Scientist: What surface does this 64-residue minibinder cover on its target, the lipoyl-binding domain of glycine cleavage system H protein from Burkholderia orbicola?

The target sequence is TLTVGITDHAQSTLGDIVFLELPEVGKSVNAGDAVGVVESVKAASDIYSPVSGEVVAVNEAATDAPEEVNGDAYGVWLFKIK

The starting binder is SNKRKVIFDSPSGKVPIRVEFDDDDDEDVDEILRRLERFYEILKQMFGDDEEITMEVFDDVEDQ

Modelled complex:
């Protein structure tokens, strides 16, 4: 199972994160697919799946409070793929 | 238990993601790295010759 997040560099470059769109649990995806979006006050960036597989978990706490990614990019994961 | 991180970075800052996985006996690390190398090649084709996309592997054995 692979845990996917954004880097500390990415959250610093994006600025204050205001919206996360994450895939649904159970969705089948291919490597390189755009499966979500991170949106800040300055910009939006696509989130790509690193592997072909199935989404097995989504961090709903992050979608409820997207600004937590700015405070702890390494601790706040976004989704998991198997 | 060891966790590994793989970071994909782009000069444009468009898709810097990190991937973490446990390198416990449940997972074949070599297979995971091969799949991530395929993703690295996909990124290179998506962004073309104008960007130097990097893939770095970190071994996060410390819990302090």
């Amino acid at each position: 199972t692979l845990t996917v997040g954004i880097t500390d560099h990415a959250q610093s470059t994006l600025g204050d994160i205001v919206f996360l769109e994450l895939p649904e649990v159970g969705k089948s995806v291919n490597a390189g697919d755009a499966v979500g979006v991170v949106e800040s006050v300055k910009a939006a960036s696509d989130i790509y799946s690193p592997v072909s597989g199935e989404v097995v978990a989504v961090n709903e706490a992050a979608t409820d409070a997207p600004e937590e990614v700015n405070g702890d990019a390494y601790g706040v994961w976004l989704f998991k793929i198997k | 238990s060891n966790k590994r991180k793989v970071i994909f970075d782009s000069p444009s800052g468009k898709v810097p993601i990190r991937v973490e996985f446990d390198d416990d006996d449940d997972e074949d690390v070599d297979e995971i790295l091969r799949r991530l190398e395929r993703f690295y090649e996909i990124l290179k084709q998506m962004f073309g010759d104008d960007e130097e996309i990097t893939m770095e592997v970190f071994d996060d054995v410390e819990d302090q």

Colleague: Its second strand pairs with the target's strand at Thr3 and Gly5, while its helix covers a patch around Tyr48 and Pro50. All structures and binding effects here are computed, not measured.

Scientist: What does Lys5Arg/Ile7Asp do? In the binder's first strand, Lys5 only grazes target Tyr74, and Ile7 target Thr7.

Colleague: The modelled interface improves, making this variant the parent. Arg5 rests against Tyr74, while Asp7 touches Thr7 and hydrogen-bonds to Tyr74. Binder Asp9 and Ser10 gain hydrogen bonds to target Thr7 and His9, though binder Arg18 loses one to Ile6. Polar partners probably suit these hydroxyl-bearing target residues, but the credit cannot be divided between the changes.

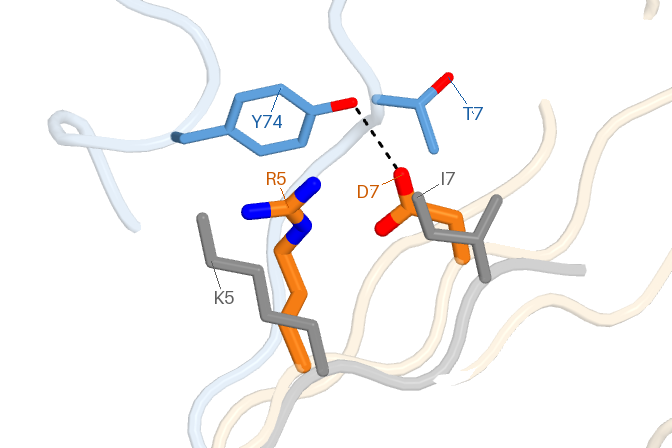
Lys5Arg/Ile7Asp beside target Thr7 and Tyr74, with old side chains gray, new ones orange and target residues blue. Only one of the repeated predictions is pictured each time, with dashes for its possible hydrogen bonds; only those that persist from model to model count as bonds in the text.

Scientist: And Glu20Thr? Binder Glu20, in the second strand, pairs backbone to backbone with target Thr3.

Colleague: It scores above the parent and takes its place. The pairing is unchanged, so contacts don't explain the gain. Threonine's branching near the backbone suits strands and may steady this one.

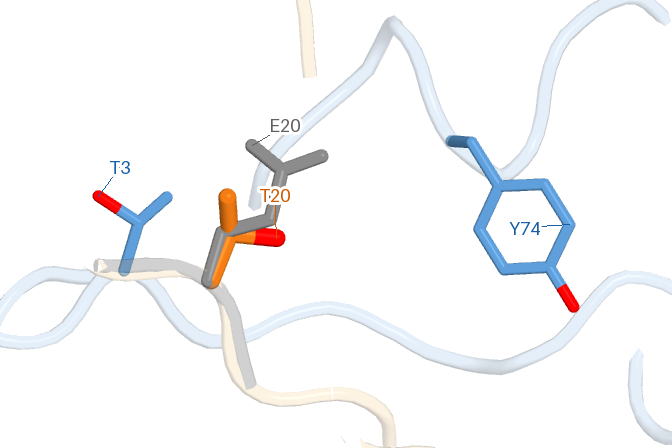
Glu20Thr with target Thr3 and Tyr74.

Scientist: What about Arg18Ala/Met46Lys? Binder Arg18 pairs with target Gly5, touches Ile6, Thr7 and Tyr74, and hydrogen-bonds to the backbone of Ala73 and Tyr74. Met46, in the binder's helix, meets target Gly32 and Tyr48.

Colleague: The calculation disfavors it, so both are dropped. Ala18 keeps the strand pairing but cannot bond to the Ala73 and Tyr74 backbone, and Lys46 touches only Tyr48. Binder Ile17 gains contact with target Val4 and Ile47. Either change could be responsible.

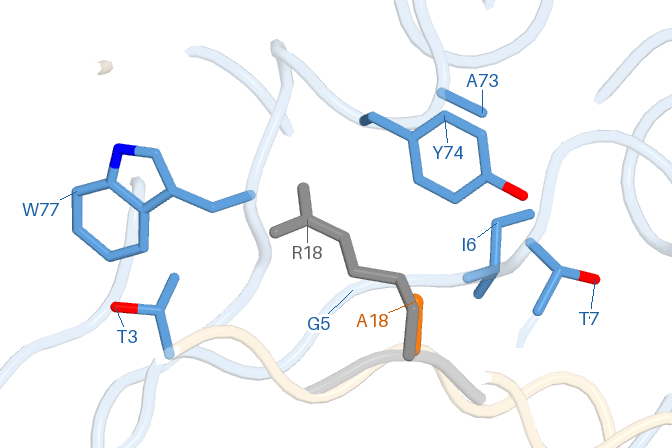
Arg18Ala with target residues including Gly5, Ala73 and Tyr74.

Scientist: How does Gln64Leu fare? The binder's last residue lies against target Tyr74.

Colleague: It is expected to be a weaker binder. Leu64 finds no lasting contact with the target. Perhaps polar glutamine better suits this exposed spot beside the ring.

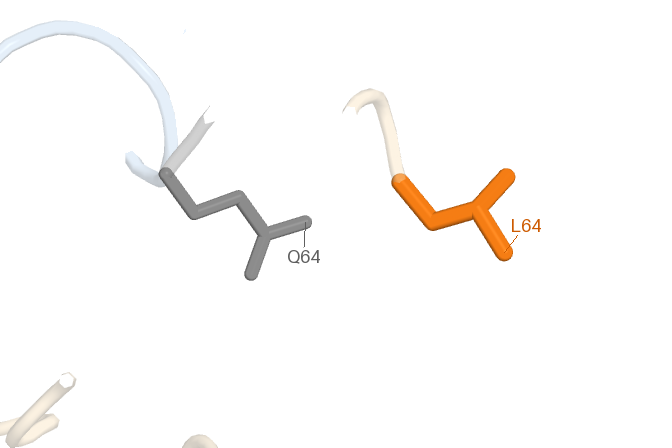
Gln64Leu, with the old binder laid onto the new pose and no target residue close enough to draw.

Scientist: Suppose Arg18Ala comes alone, at that strand position reaching target Ala73 and Tyr74?

Colleague: The modelled interface deteriorates. The Gly5 pairing survives, but the bonds to the loop backbone and the Ile6 contact disappear, as does binder Met46's contact with Gly32. Removing arginine is enough to hurt, plausibly because a methyl group replaces neither its reach nor its charged tip.

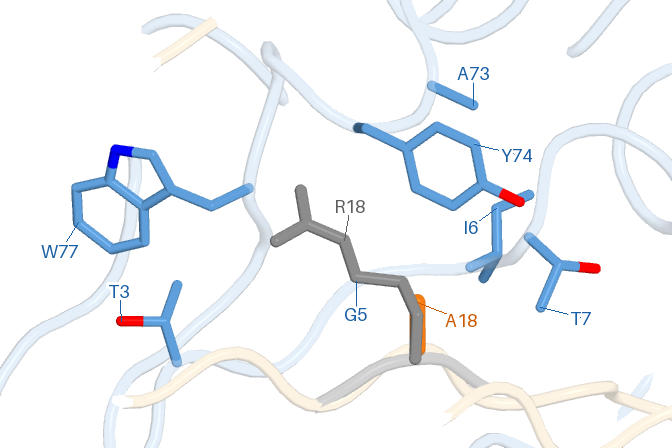
Arg18Ala with target residues including Ile6, Ala73 and Tyr74.

Scientist: Then Pro16Ser? This binder loop proline sits against Ala10 in the target's helix.

Colleague: That scores below the parent. Ser16 keeps the Ala10 contact and adds hydrogen bonds to target Thr7, while binder Pro11 gains one to His9 and Met46 leaves Gly32. The added bonds don't account for a decline; proline's rigidity may matter more.

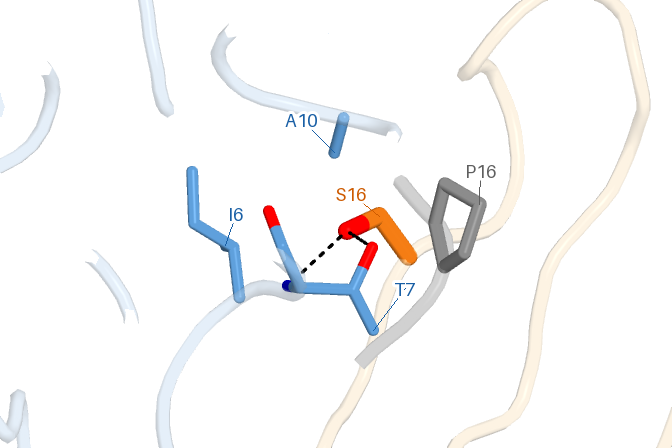
Pro16Ser with target Ile6, Thr7 and Ala10.

Scientist: What of Arg18Ala/Tyr40His? Binder Arg18 bonds to the target's Ala73 and Tyr74, whereas Tyr40, in the binder's helix, has no regular target contact.

Colleague: This pair is disfavored by the calculation. His40 also stays clear of the target, and Ala18 again lacks the loop hydrogen bonds. Since Arg18Ala hurts alone, this says little about histidine.

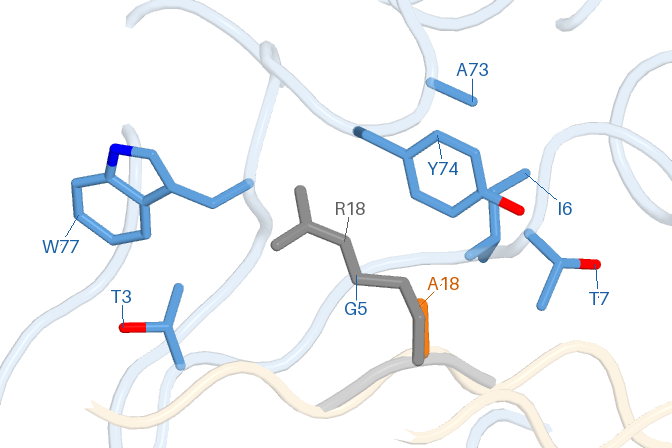
Arg18Ala with target residues including Thr7, Ala73 and Tyr74.

Scientist: And Met46Lys by itself, where the binder's methionine touches target Gly32 and Tyr48?

Colleague: It scores about level with the parent, which stays. Lys46 loses Gly32 but keeps Tyr48, probably because its long hydrocarbon stem can lie against the ring much as methionine does. That points to Arg18Ala as the liability in their earlier pairing.

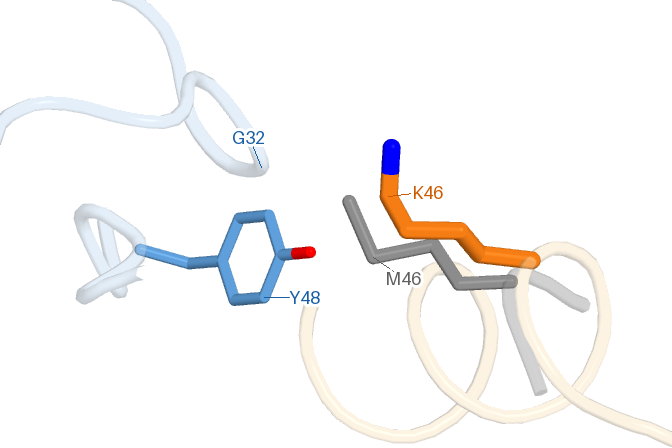
Met46Lys with target Gly32 and Tyr48.

Scientist: What happens with Arg35Lys? This binder helix residue touches target Val51 and hydrogen-bonds to the backbone of Ser52.

Colleague: The prediction hardly moves, and the parent is retained. Lys35 keeps the Val51 contact without the hydrogen bond, suggesting that a long, positive side chain is sufficient here.

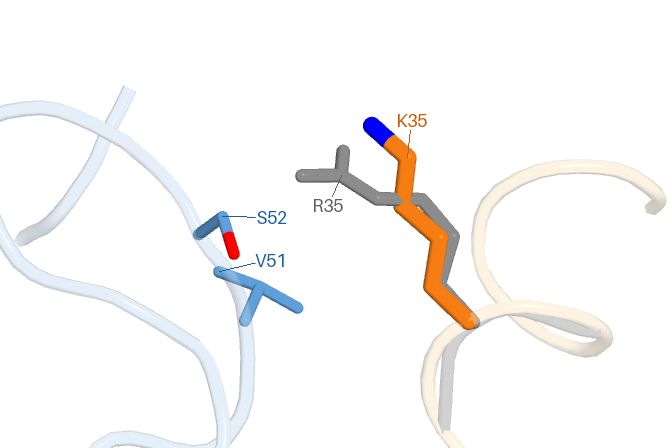
Arg35Lys with target Val51 and Ser52.

Scientist: How about Arg18Glu, reversing the charge of the binder residue that bonds to target Ala73 and Tyr74?

Colleague: Weaker binding is predicted. Glu18 preserves the strand pairing and the close contacts but not the loop hydrogen bonds, and binder Gln64 leaves Tyr74. A carboxylate cannot donate hydrogen bonds to backbone carbonyls, which likely contributes.

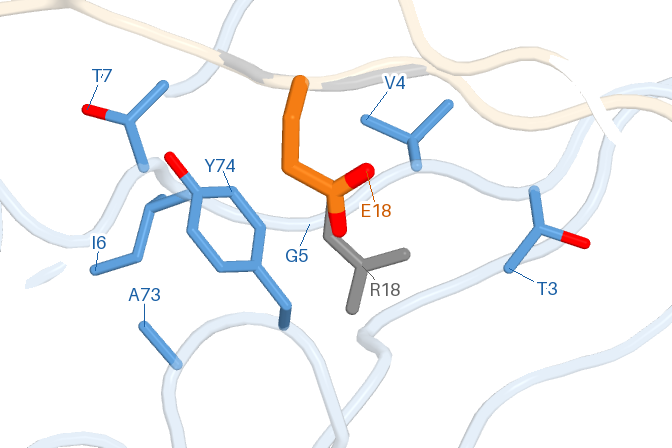
Arg18Glu with target residues including Gly5, Ala73 and Tyr74.

Scientist: And Arg18Tyr, putting a ring and a hydroxyl at that same position facing the target's loop?

Colleague: It falls below the parent. Tyr18 reproduces arginine's contacts, including the bonds to Ala73 and Tyr74, so those alone cannot explain the preference. Binder Met46 loses Gly32, but that was tolerated in Met46Lys. I infer that arginine's positive charge or flexible reach matters, since alanine, glutamate and tyrosine all fall short.

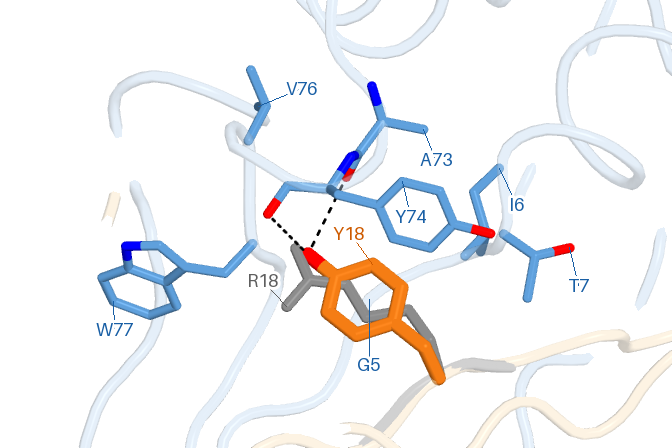
Arg18Tyr with target residues including Ala73, Tyr74 and Val76.

Scientist: What does Arg5Phe do? Arg5, in the binder's first strand, rests against target Tyr74.

Colleague: The modelled interface deteriorates sharply. Phe5 makes no sustained target contact, and binder Asp7 loses both its contact and its hydrogen bond with Tyr74. Arginine may organize this corner by laying its flat, charged tip against the ring, in a position phenylalanine cannot adopt.

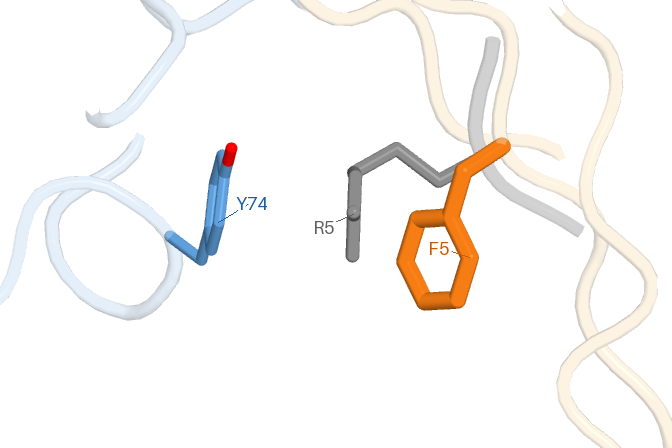
Arg5Phe with target Tyr74.

Scientist: And Ser12Gln? This binder loop serine just brushes target Thr13.

Colleague: The calculation has no real preference, so serine stays. Gln12 forms no persistent target contact, suggesting that this position contributes little.

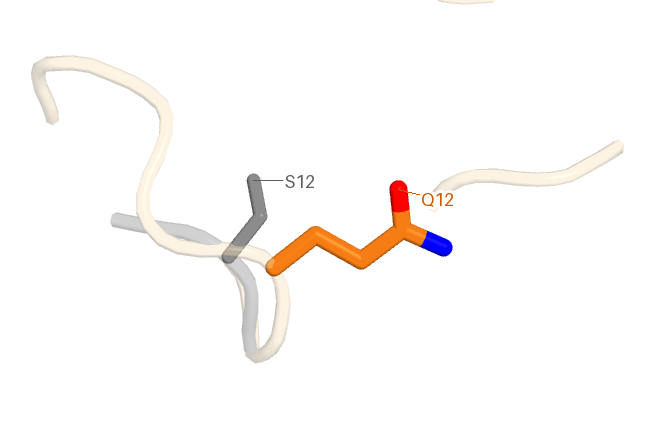
Ser12Gln, with no target residue close enough to draw.

Scientist: What about Thr20Leu, where the binder's backbone pairs with target Thr3?

Colleague: We should expect a weaker binder. The pairing persists and binder Ile17 gains target Val4, so contacts offer no explanation. Leucine, like the original glutamate, lacks threonine's branching next to the backbone, which fits a preference for a good strand former.

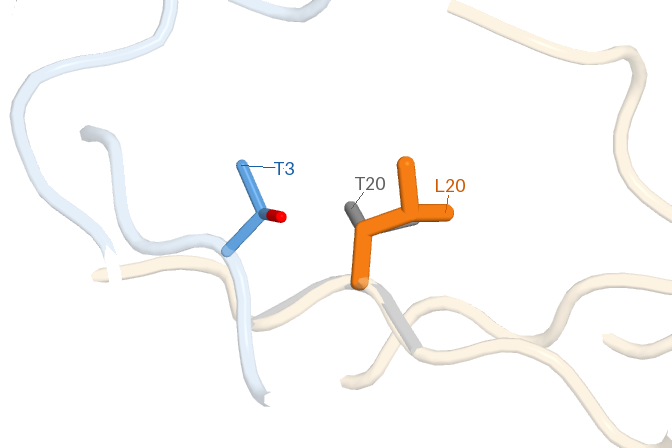
Thr20Leu with target Thr3.

Scientist: How does Arg5Pro fare, again replacing the binder arginine beside target Tyr74?

Colleague: It scores far below the parent. The prediction cannot place the binder reliably, so no new contacts can be trusted. Proline removes the charged side chain and also a backbone hydrogen-bond donor, which may disrupt the binder's strand.

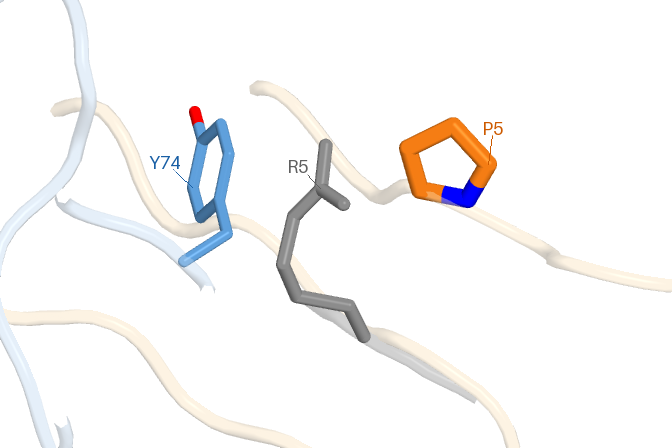
Arg5Pro with target Tyr74, the variant laid onto the parent's pose.

Scientist: And Ser10Arg/Leu36Met? Binder Ser10, in a loop, makes a backbone hydrogen bond with target His9, while Leu36, in the helix, skims target Leu2, Pro50 and Val51.

Colleague: The result is essentially unchanged, and the parent stands. Arg10 keeps the bond, Met36 remains marginal, and binder Val15 gains a backbone bond to target Ser45. Both positions may be tolerant, though opposing effects could cancel.

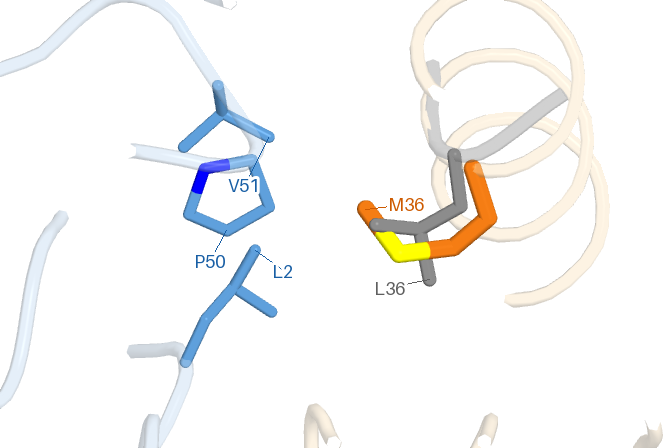
Leu36Met with target Leu2, Pro50 and Val51.

Scientist: Which design comes out best overall?

Colleague: The one carrying Lys5Arg/Ile7Asp/Glu20Thr. It scores far above the start, and its interface is predicted with confidence.

Its sequence is SNKRRVDFDSPSGKVPIRVTFDDDDDEDVDEILRRLERFYEILKQMFGDDEEITMEVFDDVEDQ

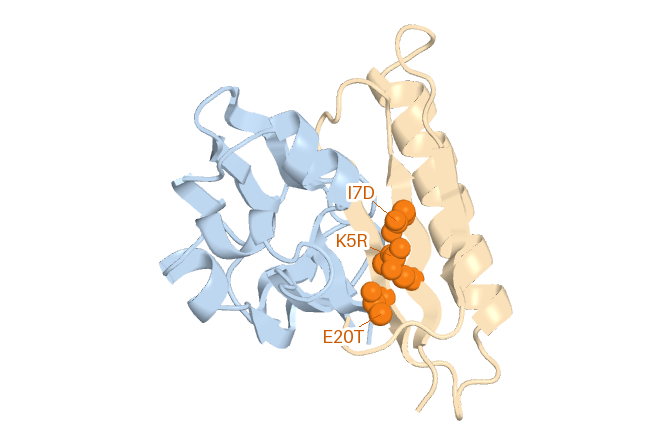
The whole final complex, with the target pale blue, the binder pale orange and side chains that differ from the start as orange spheres.

Scientist: So what does this target want from a binder?

Colleague: The predictions favor a strand paired with target Thr3 and Gly5, carrying Arg18 to reach the Ala73 and Tyr74 backbone and a strand-forming threonine at 20. Around target Tyr74 they favor charged or polar binder residues: Arg5, Asp7 and Gln64. They also prefer rigid Pro16 against target Ala10.

Binder Val15, Val19, Ile32, Phe39, Ile42 and Phe47 supply nonpolar cover around target Leu2, Ala31, Tyr48 and Pro50, although no variant tests them. Binder positions 35 and 46 accept lysine, and 12 accepts glutamine.

The calculations argue most strongly against phenylalanine or proline at binder position 5, and also against alanine, glutamate or tyrosine at 18, serine at 16, and leucine at 20 or 64.